Scientist: How does a nanobody grip a helix and neighbouring strands where greasy side chains lie among charges, amides and exposed backbone? That is the problem at this site on bacterial acylphosphatase.

The target is: MIKAMHFLITGLVQGVGFRYATREKAQQLGICGWVKNRADGRVELWAEGNAVALDQLTIWLQQGPPAARVDHVTIERADIKQYTEFQIKELT

The starting nanobody is: QVQLVESGGGMVQPGGSLRLSCAASGFTFSDYAMSWVRRAPGKGPEWVSYIDDRRGEQIYADSVKGRFTISRDNAKNTLYLQMNSLKPEDTALYYCARRGDDGSGNGFYWGQGTQVTVSS

Co-folded model of the target and the binder:
Amino acid sequence: MIKAMHFLITGLVQGVGFRYATREKAQQLGICGWVKNRADGRVELWAEGNAVALDQLTIWLQQGPPAARVDHVTIERADIKQYTEFQIKELT
Amino acid sequence: QVQLVESGGGMVQPGGSLRLSCAASGFTFSDYAMSWVRRAPGKGPEWVSYIDDRRGEQIYADSVKGRFTISRDNAKNTLYLQMNSLKPEDTALYYCARRGDDGSGNGFYWGQGTQVTVSS
């Protein structure tokens, strides 16, 4: 069963390759959605996948890529949008 | 408040066995899938195993498949990890984990962990 989760990632998470690493991890796990930087310094992520894939992504996000310092990962359940790929969104 | 308390760690020789336990409180344990996560010295968290809340689905990382068995007792609010054929690479702090997708805003809940050391 596919679920949707919305994430906010707090810390030193911009300018450290976070979005690229997140896309690579999501693609490895078969997760669709998107990731973007926020103006407030956080990384925002939308992920659609099965429960195991989402758990694996969430655990990876606790550390992120080597250059990042992840202070907190906030997760909310979300309604599925049926994304078919995982994209890096530009700031809008 | 969600509480998870891991126990059963210790020092063991390669090839040995340990059984970890995780006592859960502060939530309806049977409504949640549970995981074991480990953190080896100098490394980030590594997902080890997953067990579904109702359907009994059990999933393992390739590195532990065939050696570790996850189980749960919903009547006792307890999660278990049976670890057999232990290797030095299994040395880590082991955490019982629940996803924080219950509207609380937390990413994961986990306890203080229980240390497993595999050394000859």

Colleague: All structures and outcomes here are computed predictions, untested by experiment. Numbering runs sequentially along each chain, not by an antibody scheme. Initially, binder framework residues V37, P45 and W47 cover I59 on the target helix, CDR2 meets target V52, and CDR3 spans helix and strands.

Scientist: Take S104L with G105L in the binder's CDR3. S104 has no lasting contact, while the backbone of G105 hydrogen-bonds to target T74. Does this design lose affinity?

Colleague: No, it gains a great deal of predicted affinity and becomes the working design. L105 rests against target H72, L104 grazes target V73, and binder R99 gains hydrogen bonds to target T58 and the L54 backbone. The leucines may help seat the loop, though this design cannot apportion credit.

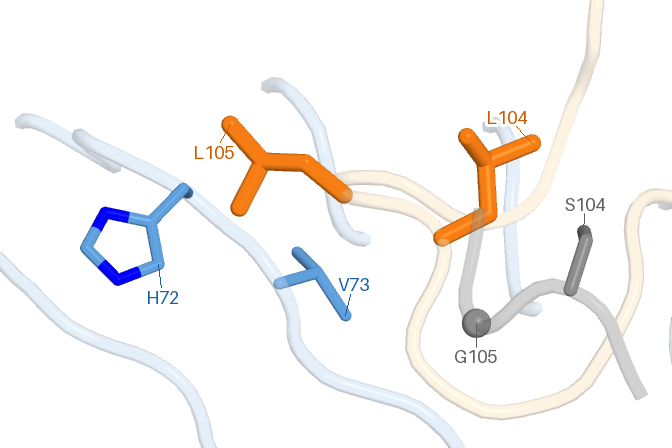
S104L and G105L near target H72 and V73, with the old binder overlaid on the new pose, old side chains gray, new ones orange and target residues blue. Throughout, dashed lines are the polar contacts of just the one model drawn; some don't hold up in repeat predictions, and the text doesn't count them.

Scientist: Binder F108, in CDR3, lies against target D55, T58 and I59. Is F108Y worse at binding than the working design?

Colleague: Yes, it is predicted to be much worse, with no reliable pose. The added hydroxyl may be hard to accommodate against the helix.

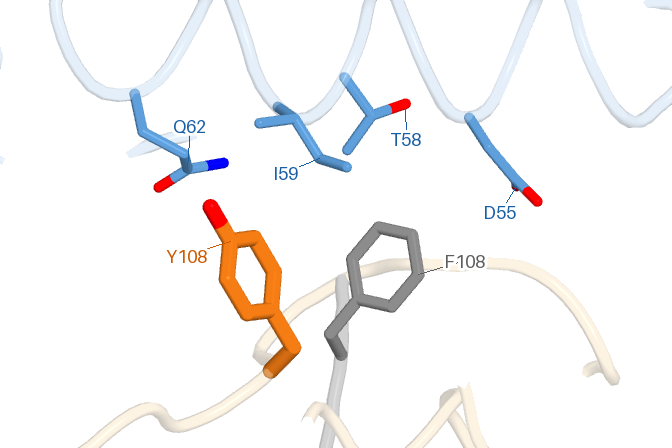
F108Y with target D55, T58, I59 and Q62.

Scientist: Assume F108L replaces that same ring. Is binding predicted to drop?

Colleague: Yes, sharply, and the binder's placement is uncertain. Leucine is still greasy, so the ring's size and shape probably matter too.

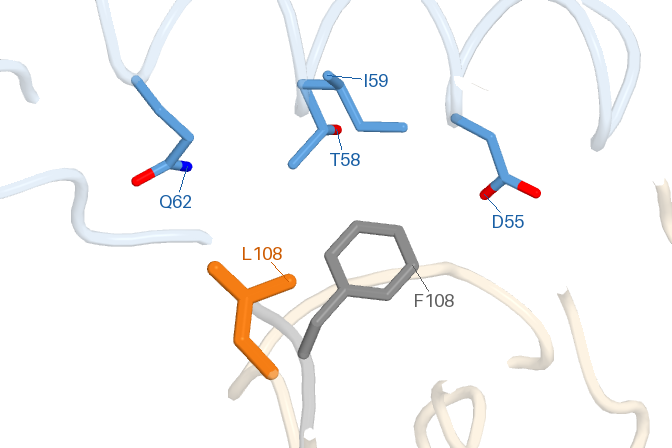
F108L with target D55, T58, I59 and Q62.

Scientist: In the binder's CDR3, D102 touches target E76 and holds target R77 through a salt bridge and a hydrogen bond to its backbone. Weaker or stronger with D102Y?

Colleague: Weaker, by prediction. Tyrosine lies along target I75, E76 and R77, but that packing apparently cannot repay the lost polar bonds.

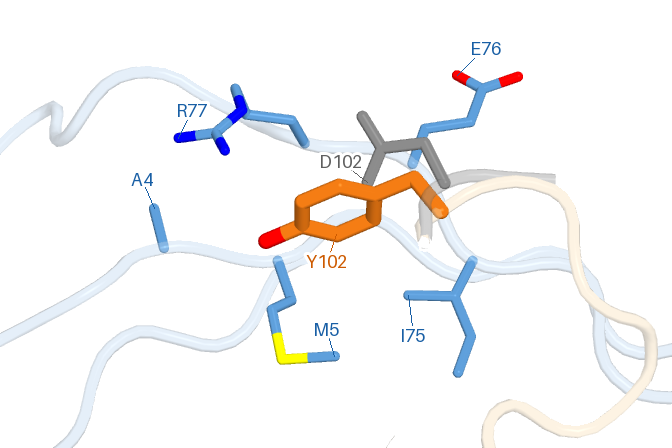
D102Y with target I75, E76 and R77.

Scientist: Consider L104S, restoring serine where the binder's leucine grazes target V73. Does it raise, lower or preserve binding?

Colleague: It greatly lowers predicted binding. Serine skims target V73, T74 and I75, while other binder residues lose contacts with target L54 and Q62. Leucine therefore contributes, perhaps by shaping the loop.

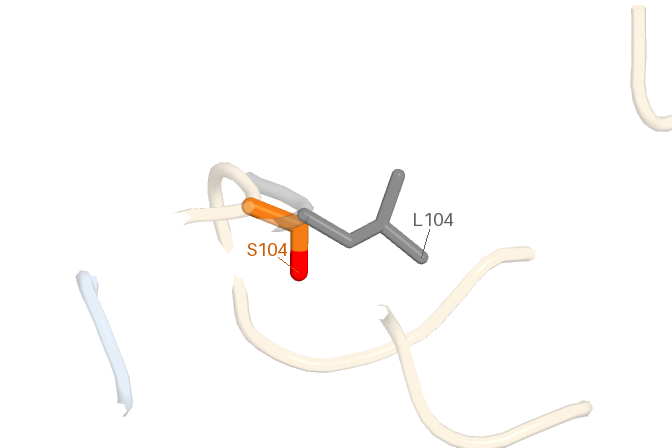
L104S, with no target residue close enough to draw.

Scientist: In CDR3, binder R99 touches target M5, salt-bridges to target D55 and hydrogen-bonds to target L54 and T58, while binder F108 covers the helix. True or false: R99F with F108Y changes binding very little.

Colleague: False; predicted binding deteriorates badly, and no dependable pose emerges. Phenylalanine cannot make arginine's polar bonds, but F108Y is already damaging alone.

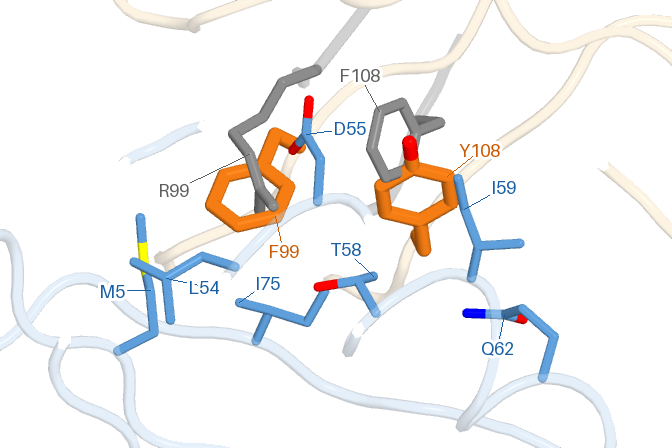
R99F and F108Y with target M5, D55, T58 and I59.

Scientist: Binder I59, in CDR2, meets target V52, and binder G107, in CDR3, brushes target V73 and I75. Does I59G with G107I lose affinity?

Colleague: Yes, the predicted loss is large, leaving the pose unresolved. Lost CDR2 packing, a crowded CDR3 or both could be responsible.

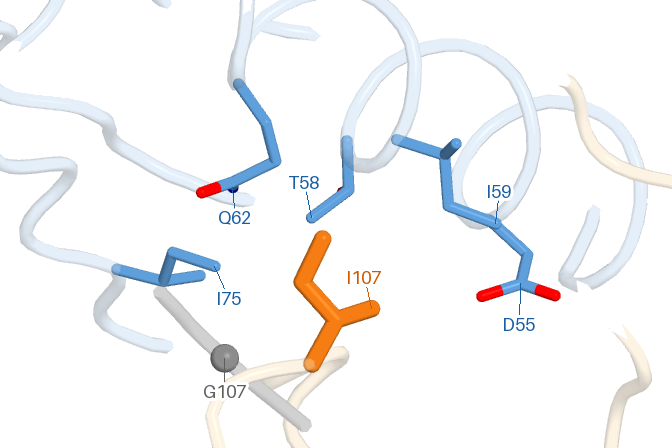
G107I with target D55, T58, I59, Q62 and I75.

Scientist: Is G107A alone, at that lightly touching glycine, worse than the working design?

Colleague: Yes, far worse in the prediction. Alanine brushes target T58, Q62, V73 and I75, while binder R99 loses its hold on target M5 and L54. The loop may need glycine's small size or backbone freedom.

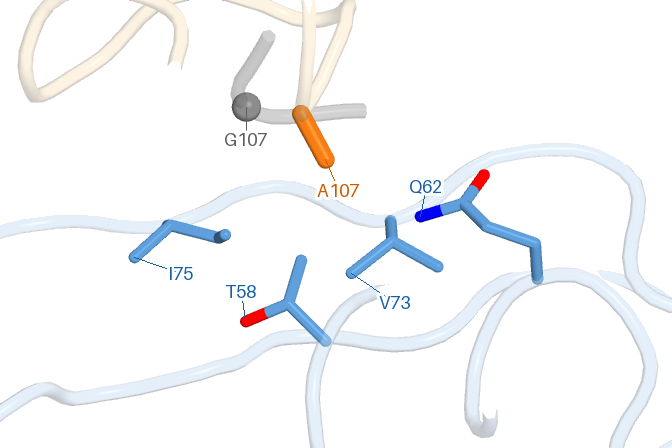
G107A with target T58, Q62, V73 and I75.

Scientist: Binder G100 and D101, in CDR3, only graze target R77. With G100A and D101L, is binding predicted to drop?

Colleague: Yes, steeply, with no trustworthy pose. Those faint contacts don't explain it; either replacement might disturb the loop's shape.

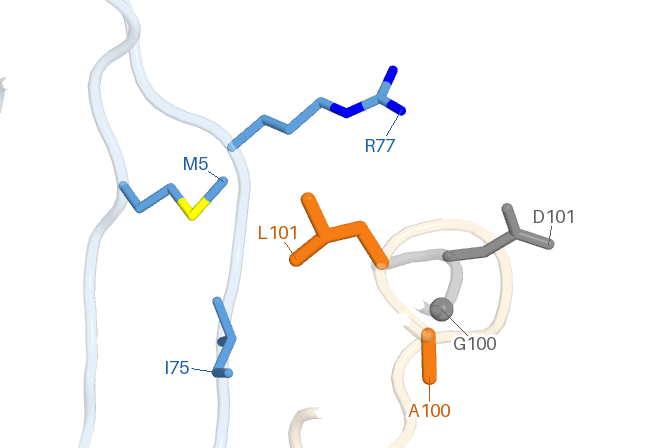
G100A and D101L with target M5, I75 and R77.

Scientist: R99Y with F108E replaces two binder residues that meet target D55 and T58. Weaker or stronger?

Colleague: Much weaker, as modelled, and no clear arrangement emerges. Removing a positive charge and adding a negative one near target D55 is plausibly unfavorable, though the effects aren't separated.

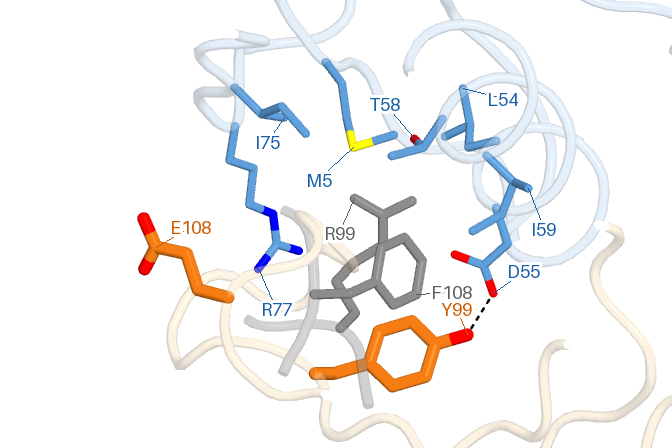
R99Y and F108E with target M5, D55, T58 and I59.

Scientist: Binder S35, in CDR1, just reaches target D55. Does S35N raise, lower or preserve binding?

Colleague: It raises predicted binding and joins the working design. Asparagine presses against target D55 and hydrogen-bonds to it, probably because its amide reaches farther than serine's hydroxyl.

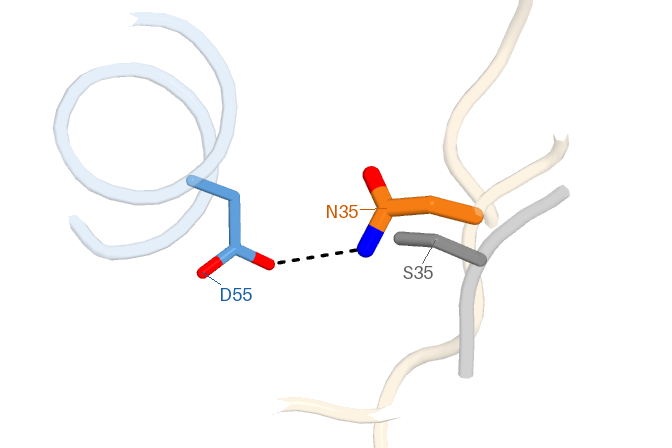
S35N with target D55.

Scientist: Binder D53, in CDR2, has no persistent target contact. True or false: D53Y changes binding very little.

Colleague: False; predicted binding improves, and the replacement is kept. Tyrosine has no persistent contact either, so the contacts don't explain the gain.

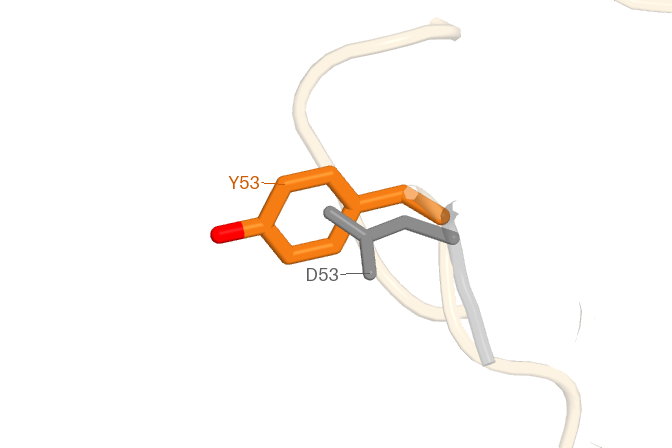
D53Y, with no target residue close enough to draw.

Scientist: Binder F108 still lies on target D55, T58 and I59. Does F108K lose affinity?

Colleague: Yes, much predicted affinity is lost. Lysine finds no stable partner, the pose shifts, and binder N35 loses its hydrogen bond to target D55. Despite that nearby acid, this spot seems to need a nonpolar ring.

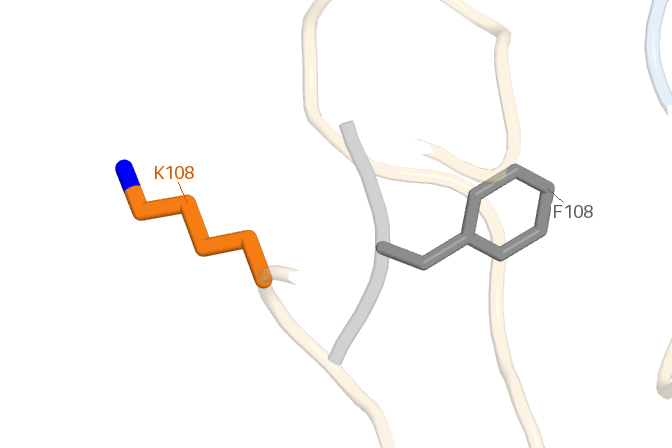
F108K, with the old binder overlaid on the new pose and no target residue close enough to draw.

Scientist: Binder N106, in CDR3, touches target Q62 and H72. Its backbone hydrogen-bonds to target Q62 and V73, and its side chain to the V73 backbone. Is N106M worse than the working design?

Colleague: Yes, predicted binding is worse. Methionine keeps the backbone bonds and adds packing against target V73, but loses the side-chain hydrogen bond, the likely cost.

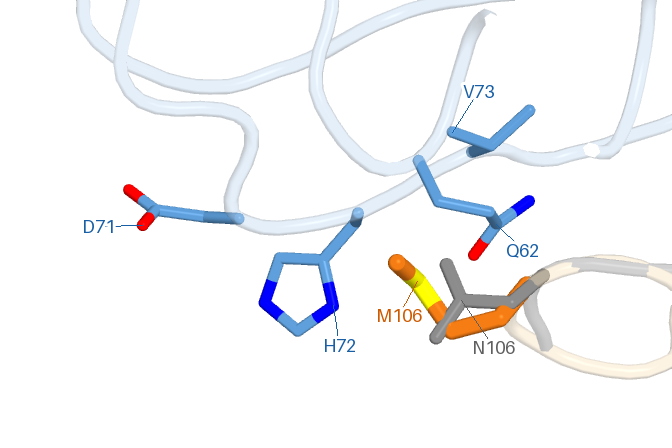
N106M with target Q62, D71, H72 and V73.

Scientist: Assume L104V, where the binder's leucine skims target V73. Is binding predicted to drop?

Colleague: No, it is predicted to stay about level, and the working design keeps leucine. Valine makes no lasting contact. Since serine fares badly, hydrophobic character may matter more here than touching the target.

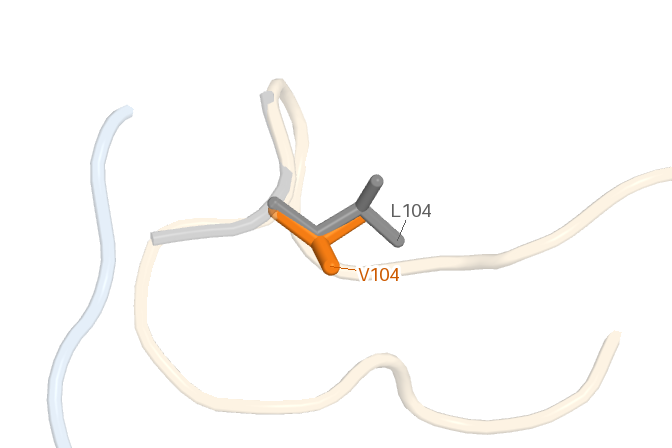
L104V, with no target residue close enough to draw.

Scientist: Binder R99 engages target M5, L54, D55 and T58. Weaker or stronger with R99I alone?

Colleague: Far weaker, by prediction. Isoleucine only brushes target D55, T58 and I75. The salt bridge and hydrogen bonds vanish, suggesting that arginine's reach and charged tip matter.

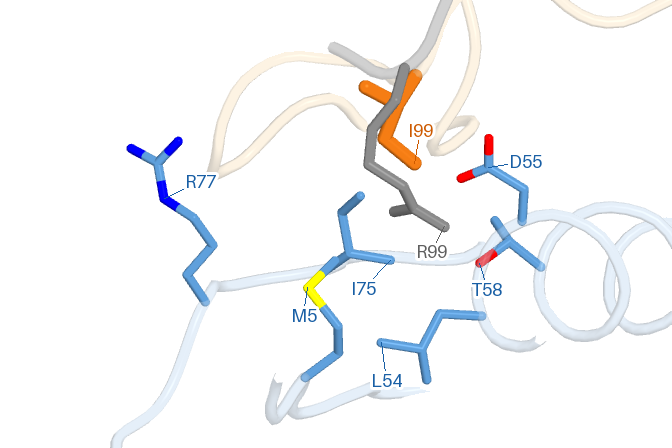
R99I with target M5, L54, D55, T58 and I75.

Scientist: Consider L105H, where the binder's leucine rests on target H72. What happens to binding?

Colleague: Predicted binding falls greatly. Histidine merely grazes target H72, V73 and T74, and binder R99 loses its hydrogen bonds to target L54 and T58. A more polar side chain may seat the loop poorly.

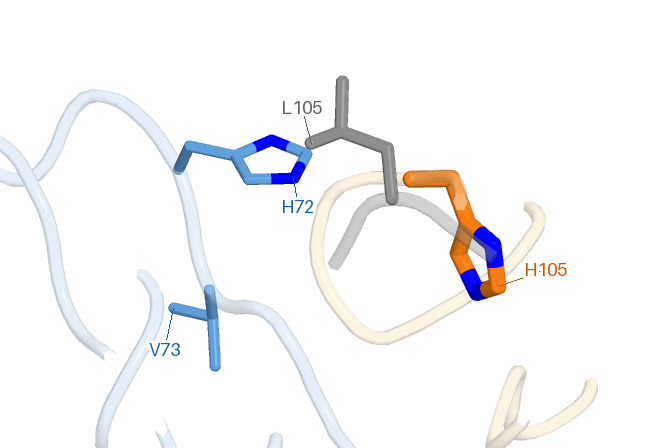
L105H with target H72 and V73.

Scientist: N106A removes the binder amide that bonds to the backbone of target V73. True or false: binding changes very little.

Colleague: False; predicted binding deteriorates severely. Alanine retains only the backbone pairing with target V73. It also gives up the target Q62 and H72 contacts that methionine keeps, which may explain the larger loss.

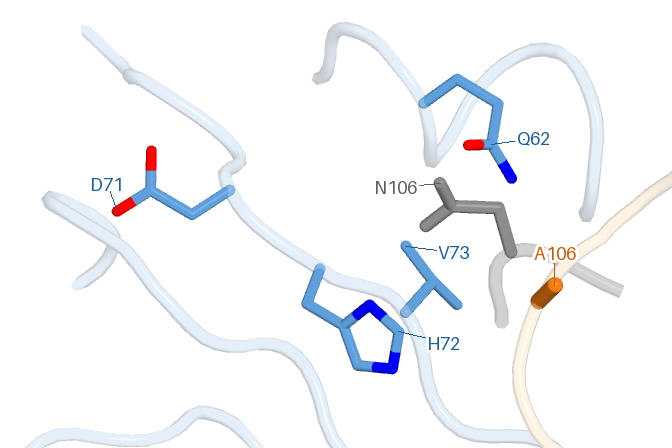
N106A with target Q62, D71, H72 and V73.

Scientist: Does L105F, replacing the binder leucine against target H72, lose affinity?

Colleague: Yes, predicted affinity is lost. Phenylalanine still meets target H72, but binder N106 no longer does, so the bulkier ring may displace its neighbour.

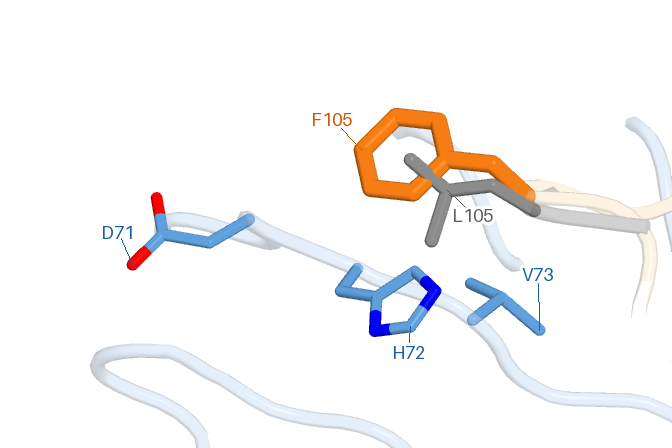
L105F with target D71, H72 and V73.

Scientist: Which design is best overall?

Colleague: The one carrying S35N, D53Y, S104L and G105L. It is predicted to bind far better than the start, with a confidently modelled interface.

Its sequence is: QVQLVESGGGMVQPGGSLRLSCAASGFTFSDYAMNWVRRAPGKGPEWVSYIDYRRGEQIYADSVKGRFTISRDNAKNTLYLQMNSLKPEDTALYYCARRGDDGLLNGFYWGQGTQVTVSS

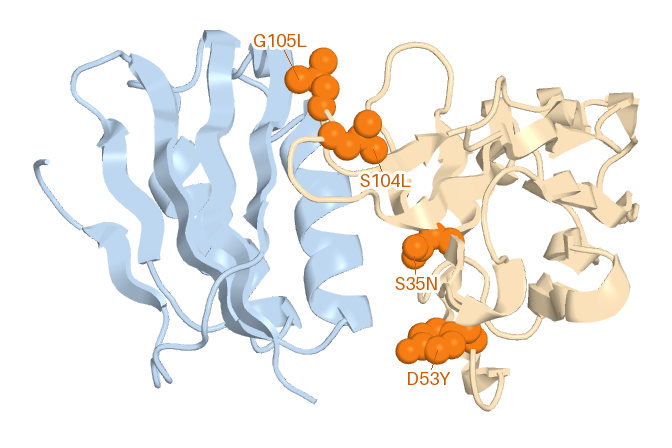
The final complex, with the target pale blue, the binder pale orange and side chains that differ from the start as orange spheres.

Scientist: What does this target want from a binder?

Colleague: At the helix, the predictions favor arginine at binder position 99 and asparagine at 35 to engage target D55, with phenylalanine at 108 against target T58 and I59. Binder V37, P45 and W47 add packing, though their importance is untested.

Along the strands, they favor binder D102 pairing with target R77, binder L105 against target H72, and binder N106 bonding to the target backbone. Binder position 104 suits leucine or valine, 107 suits glycine, and 53 prefers tyrosine to aspartate for unclear reasons.

They argue against trading the binder's paired polar groups for greasy bulk, enlarging G107, placing polar residues at 104 or 105, or assuming that even a close relative can stand in for F108.